# Sequence changes in a nanobody against an actinomycete toxin

The starting design was a 124-residue nanobody directed at a toxin from Actinomycetes, or possibly one domain of it. Every structure and binding outcome here was computed, and none has been measured.

Target sequence: MTEPYAIAWTPTAKRALTRLPEKVATAAGEFIYGPLAENPHRVGKALRFELEGLHSARRGDYRVIYRLSDVVTVTAIEHRADVYR

Starting design: QVQLVESGGGLVQPGGSLRLSCAASGFFFRLYAMNWVRQPPGKGLEWVSAISSVELDTYYADSVEGRFTIIRDNDKKMVYLQMTSLKTEDTAVYYCARVRIAWLPPRIDRIKPEGQGTQVTVSS

In silico complex, binder last:
């Protein structure tokens, strides 16, 4: 088993998590500290061009935006129902 | 096997200082924010302080802010609580505990101490 990536959070991402409904925030945390930390290249996809260096992972009603380096830095969490309508 | 071993407690007079230590093993330490919680005599657990794993942001209960300092060493897998200006109401068994999210004050009913704790007694 490969060692999982450490997780860092931007202030914007922290606020986003705080504003989510409890069930969604719990699910996002479980995803971020599990599959995302274990396989950040696999569970999300790299964004293109002007967003190079960022990745997006979609999980039902939300998606996690993150930067991938020696750590995974969560930069945003977007609740799909509100953002992509 | 997850282990959290607390130490450094003792008997101290009001106004005194102590430094608690917590040695962690058996899990990926950098994946967890770390907390101190305490259990005063005959009472339930109280949240005291938290520190995030990467940014090292610190959070304190109002009752200890300005007097206690939480510190972590990711290389040694240690957490510390530097306590100063101790008061009789700080008397408790102190535990370290791991959580994922440091900035969401933990729901204390969901924090489960995993070590034996260390006794702090503040008494004249």

Numbering runs sequentially along each chain rather than following an antibody scheme.

In the nanobody's first binding loop, Phe28, Arg30 and Leu31 lay against the target's N-terminal stretch at Glu3, Pro4 and Ala6. Around the second loop, Val54 touched target Ala8, while Asp57 and Tyr59 made polar contacts with target Lys14. The third loop set Arg100, Ile101, Trp103 and Leu104 against a largely helical surface formed by target Trp9, Lys14, Leu17, Thr18 and Tyr33. Each new design was built from, and compared with, the best so far, called the working design.

1. S53M/V54L/R100K replaced Ser53, which grazed target Ile7, Val54, which rested on target Ala8, and Arg100, which met target Tyr33 through packing and a backbone hydrogen bond. The predicted verdict was reduced binding. The variant could not be placed reliably on the target. Larger side chains may have crowded the target's strand, but no single substitution could be blamed.

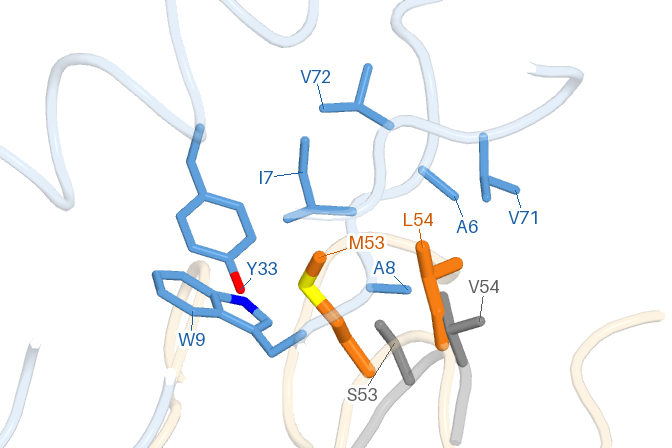
V54L and S53M laid onto the earlier pose near target Ile7 and Ala8, with old side chains gray, new ones orange and target residues blue. These views use one predicted model apiece and draw its polar contacts as dashes; some don't hold up in repeat predictions, and the text doesn't count them.

2. W103F changed a tryptophan that lay against target Trp9, Lys14 and Leu17 and hydrogen-bonded to the Lys14 backbone. In silico, this lowered affinity. No dependable pose emerged. Phenylalanine is smaller and lacks the indole NH, so it probably could not match tryptophan's combination of packing and hydrogen bonding.

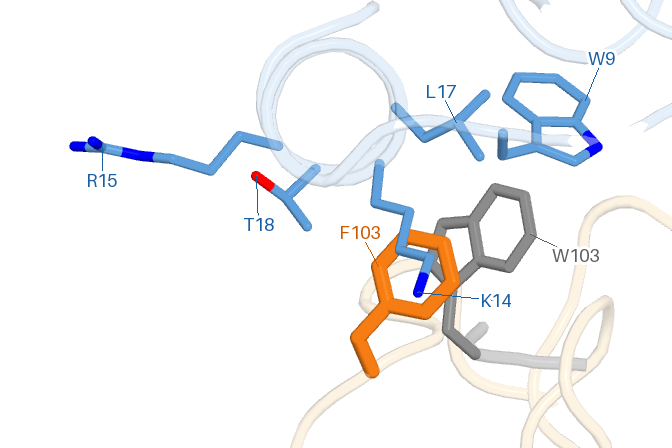
W103F beside target Trp9, Lys14 and Leu17.

3. P106K swapped out a third-loop proline with no lasting target contact. This binder was predicted to stick far better, and it became the working design. Lys106 made no steady contact either. Elsewhere, Leu31 reached target Tyr33, and Arg100 traded its hydrogen bond to that residue for a salt bridge with target Glu30. Val54 let go of target Ala8, and Tyr59 of target Lys14. Removing proline's backbone constraint may have let the loop settle more favorably.

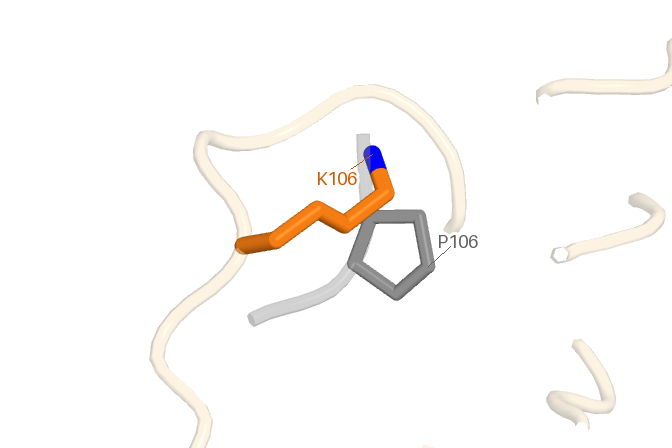
P106K, with no target residue close enough to draw.

4. E55L replaced a glutamate that hydrogen-bonded to the backbone of target Trp9. Relative to the working design, it greatly weakened the modelled association. The binder's position became uncertain. A leucine side chain cannot form that bond, and its greasy bulk probably suited the strand's polar backbone poorly.

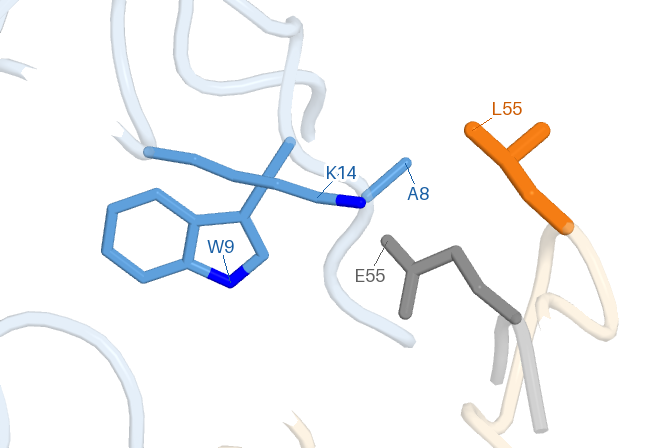
E55L near target Ala8, Trp9 and Lys14.

5. E55G removed the same side chain from beside target Trp9. Once it was introduced, the nanobody became a weaker binder in the prediction. Gly55 had no consistent contact. Both replacements pointed to a useful polar role for glutamate, and glycine's milder penalty suggested that a gap cost less than a hydrophobic group.

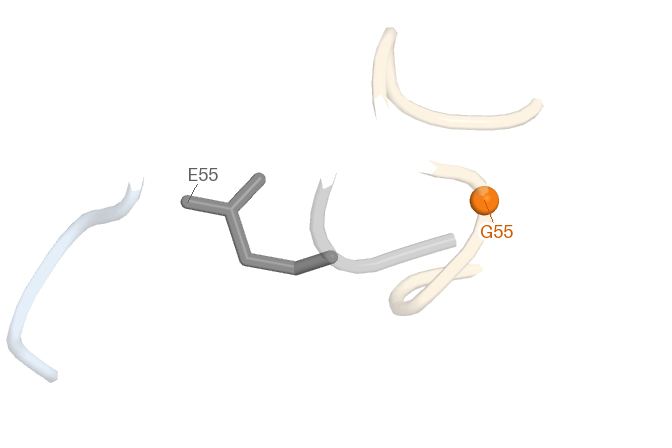
E55G, with the old binder laid onto the new pose and no target residue close enough to draw.

6. F28Y/L31I/V54I modified Phe28, which covered target Glu3 and Pro4, Leu31, which touched target Pro4 and Tyr33, and Val54, now against target Ile7. Computed affinity fell. Tyr28 kept its neighbors, Ile31 lost target Tyr33, and Ile54 shifted to target Ala6 and Ala8. Polar contacts appeared with target Lys14 and Tyr33, but Arg100 lost its salt bridge to target Glu30, as did Arg107 and Arg110 to target Glu22. Together, the substitutions may have nudged the whole binder.

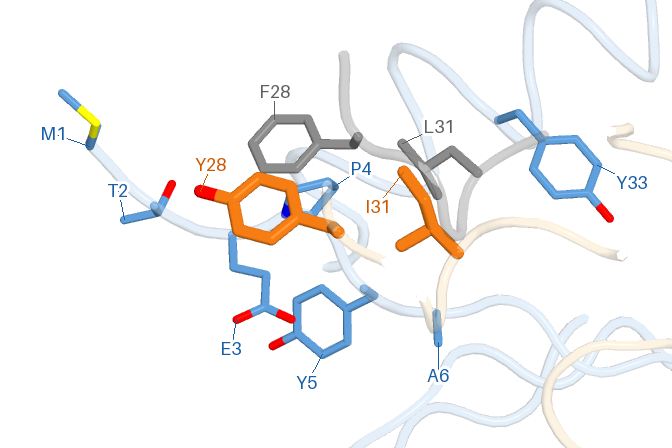
L31I and F28Y near target Glu3, Pro4 and Tyr33.

7. W103F was tried again, now alongside Lys106, with the tryptophan still against target Trp9, Lys14 and Leu17. The computed verdict was reduced binding. Phe103 kept those neighbors and added target Thr18, while Val54 and Glu55 gained packing on target Ala6 and Ala8, respectively. The hydrogen bond to the target's Lys14 backbone was gone, however, and extra packing apparently did not compensate.

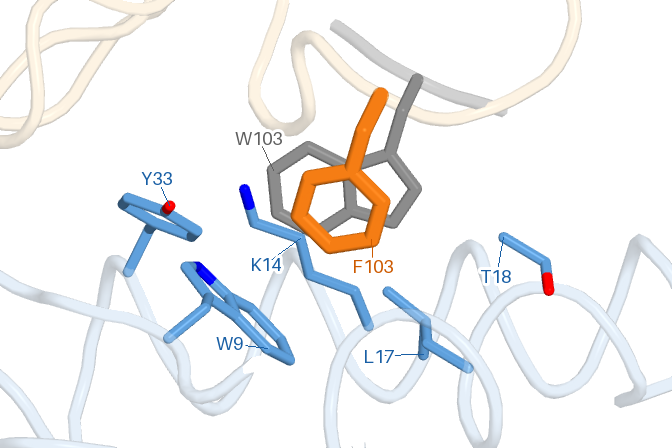
W103F among target Trp9, Lys14, Leu17 and Thr18.

8. L31Q/I101G/W103F altered that tryptophan together with Leu31, on target Pro4 and Tyr33, and Ile101, which nestled among target Trp9, Leu17, Gly29 and Tyr33. In silico, affinity dropped sharply. Gln31 kept target Pro4 and hydrogen-bonded to the Tyr33 backbone, but Gly101 only brushed that tyrosine and Phe103 had no stable contact. Salt bridges to target Glu22 and Glu30 also broke. Stripping hydrophobic bulk from the third loop was a plausible cause, though the effects were not separated.

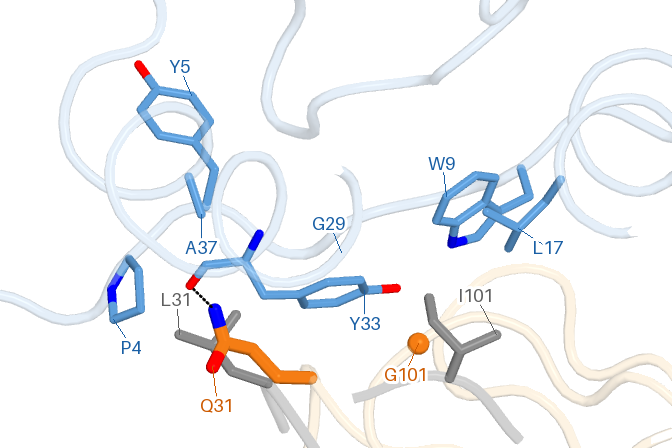
L31Q and I101G near target Pro4, Leu17 and Tyr33.

9. F28Y/E55G/W103F changed the ring over target Glu3 and Pro4, the glutamate bonded to target Trp9, and the tryptophan bonded to target Lys14. This binder was expected to stick far worse than the working design. Its pose was unresolved. E55G and W103F had each been unfavorable alone, so their costs may have compounded.

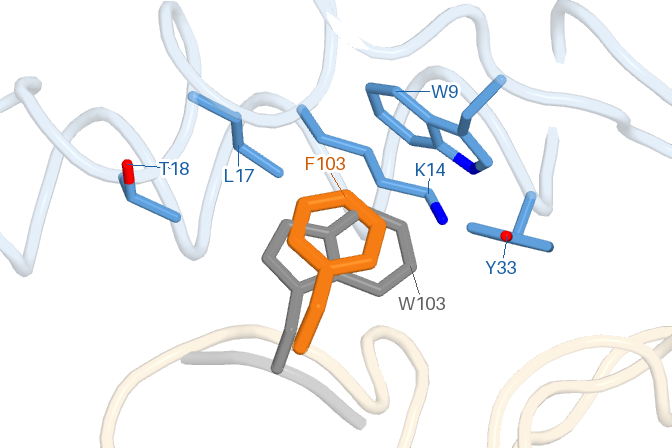
W103F with target Trp9, Lys14, Leu17 and Tyr33.

10. R110H replaced an arginine that formed a salt bridge with target Glu22. Relative to the working design, the predicted association was essentially unaltered, and the substitution was not kept. His110 hydrogen-bonded to the same glutamate, suggesting that a full positive charge was unnecessary here.

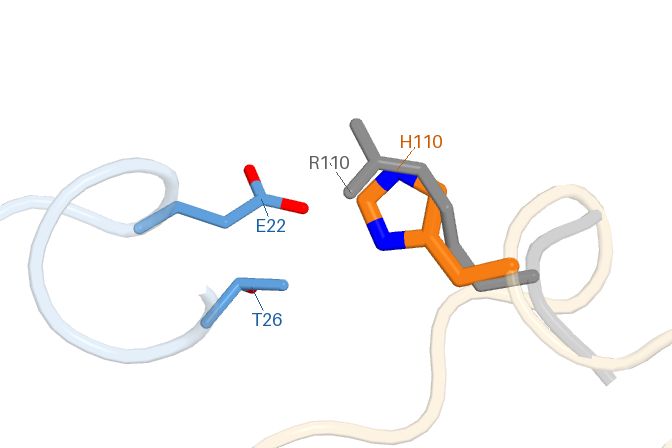
R110H near target Glu22 and Thr26.

11. F28Y/L31Q/S52T changed Phe28, on target Glu3 and Pro4, Leu31, on target Pro4 and Tyr33, and Ser52, which had no regular partner. With these in place, the nanobody became a tighter predicted binder, and all three were carried forward. Tyr28 packed as before, and Thr52 skimmed target Lys14. Gln31 kept target Pro4 and hydrogen-bonded to the backbone of target Tyr5. Arg30 and Val54 gained packing along the target's N-terminal stretch, while Arg100 lost its bridge to target Glu30. A closer fit to that stretch may explain the gain, but the credit belonged to the set.

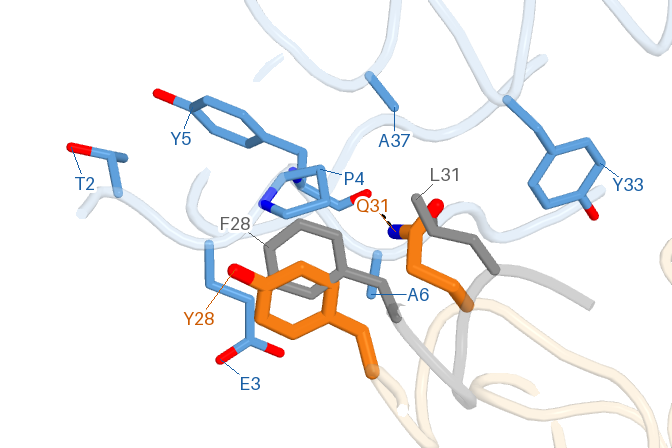
L31Q and F28Y beside target Glu3, Pro4 and Tyr5.

12. R110N put a short, neutral side chain in place of the arginine paired with target Glu22. Modelled affinity held about steady, and the working design stayed as it was. Asn110 made no persistent contact, so this salt bridge probably contributed little.

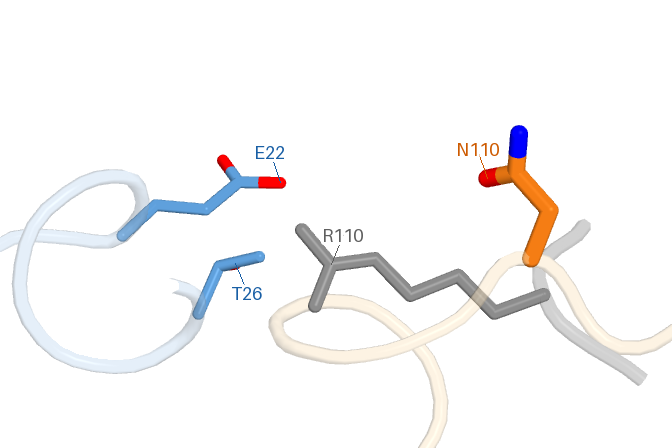
R110N near target Glu22 and Thr26.

13. W103N exchanged the large ring against target Trp9, Lys14 and Leu17 for a small amide. The predicted verdict was greatly reduced binding. No trustworthy pose was found. Asparagine can donate a hydrogen bond yet fared worse than phenylalanine had, which suggested that broad hydrophobic packing mattered even more than the bond.

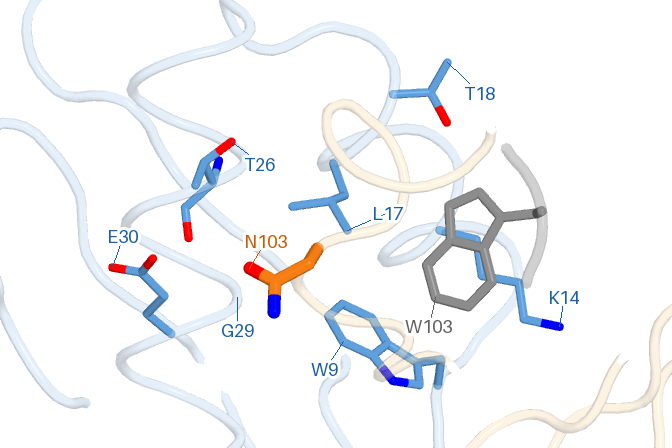
W103N laid onto the earlier pose, near target Trp9, Lys14 and Leu17.

14. Y28H replaced the tyrosine lying over target Glu3 and Pro4. In silico, it lowered affinity. His28 touched the same residues, so the contacts did not explain the loss. A smaller, more polar ring may simply stack less well on proline.

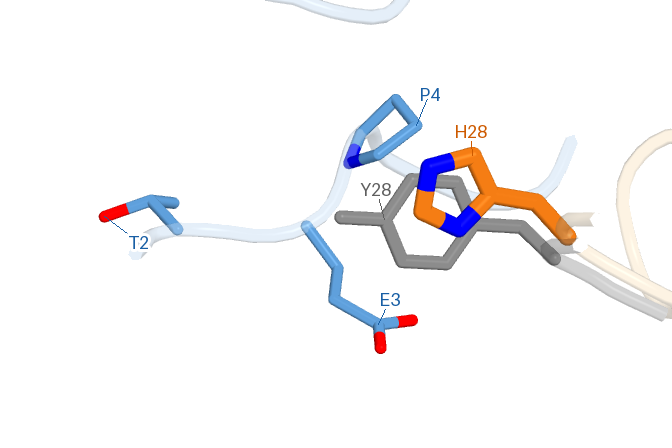
Y28H beside target Glu3 and Pro4.

15. R107Y changed the other arginine salt-bridged to target Glu22. The binder bearing it was predicted to stick better, and it became the working design. Tyr107 only lightly touched target Thr26 and Gly29. Meanwhile, Lys106 gained a hydrogen bond to target Thr26, and Ile101 lost contact with target Trp9. The benefit may have come from a repositioned loop more than from the ring's own contacts.

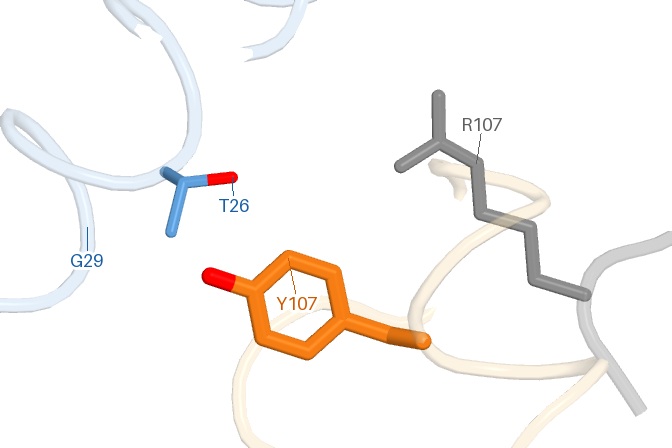
R107Y near target Thr26 and Gly29, with the old binder laid onto the new pose.

16. A33D/W103F/Y107S modified the binder's Ala33, which had no steady contact, Trp103, on target Trp9, Lys14 and Leu17, and Tyr107, beside target Thr26 and Gly29. Computed affinity fell steeply. Neither Asp33 nor Ser107 engaged the target. Phe103 kept the packing without the hydrogen bond, and Lys106 lost its bond to target Thr26. W103F probably explained part of the drop, with the other substitutions adding to it.

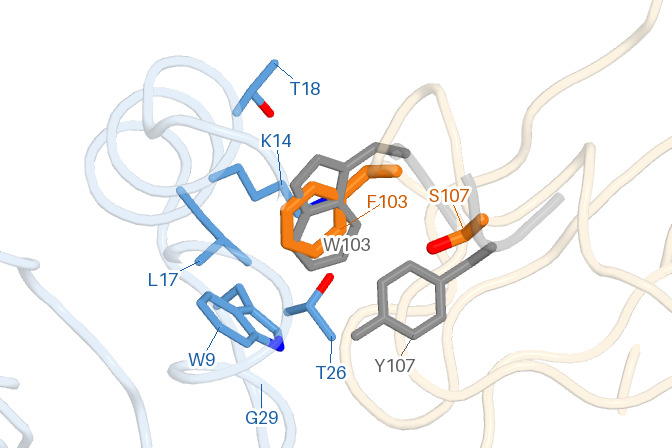
W103F and Y107S near target Trp9, Lys14, Leu17 and Thr26.

The best overall was design 15, which carried F28Y/L31Q/S52T/P106K/R107Y. Its interface was modelled with confidence, and it was predicted to bind far better than the start.

Final design: QVQLVESGGGLVQPGGSLRLSCAASGFYFRQYAMNWVRQPPGKGLEWVSAITSVELDTYYADSVEGRFTIIRDNDKKMVYLQMTSLKTEDTAVYYCARVRIAWLPKYIDRIKPEGQGTQVTVSS

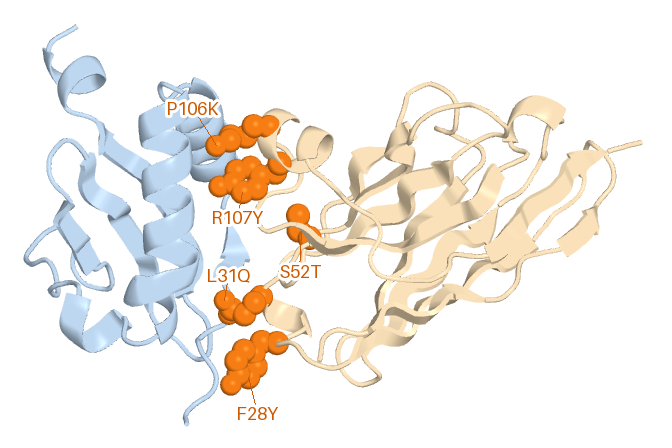
The final complex, with the target pale blue, the binder pale orange and side chains that differ from the start as orange spheres.

Against this target, the predictions favored a hydrophobic center with polar contacts around it. Binder position 103 called for tryptophan, which both covered the patch at target Trp9 and Leu17 and bonded to the Lys14 backbone. The binder's Ile101 and Leu104 packed alongside, and Arg100 lay against target Tyr33. Position 55 did best with glutamate, which in the final model joined Asp57 and Tyr59 around target Lys14. Along the target's N-terminal stretch, binder position 28 preferred tyrosine to histidine, Val54 supplied compact packing, and Gln31 was favored in combination with Tyr28 and Thr52.

In the binder's third loop, the predictions preferred lysine to proline at 106 and tyrosine to arginine at 107, possibly through loop shape, while 110 tolerated other polar residues. Individual salt bridges to target Glu22 and Glu30 appeared dispensable. The changes to avoid were shrinking Trp103, putting leucine or glycine at 55 and, on less direct evidence, cutting Ile101 down to glycine or adding bulk around positions 53 and 54.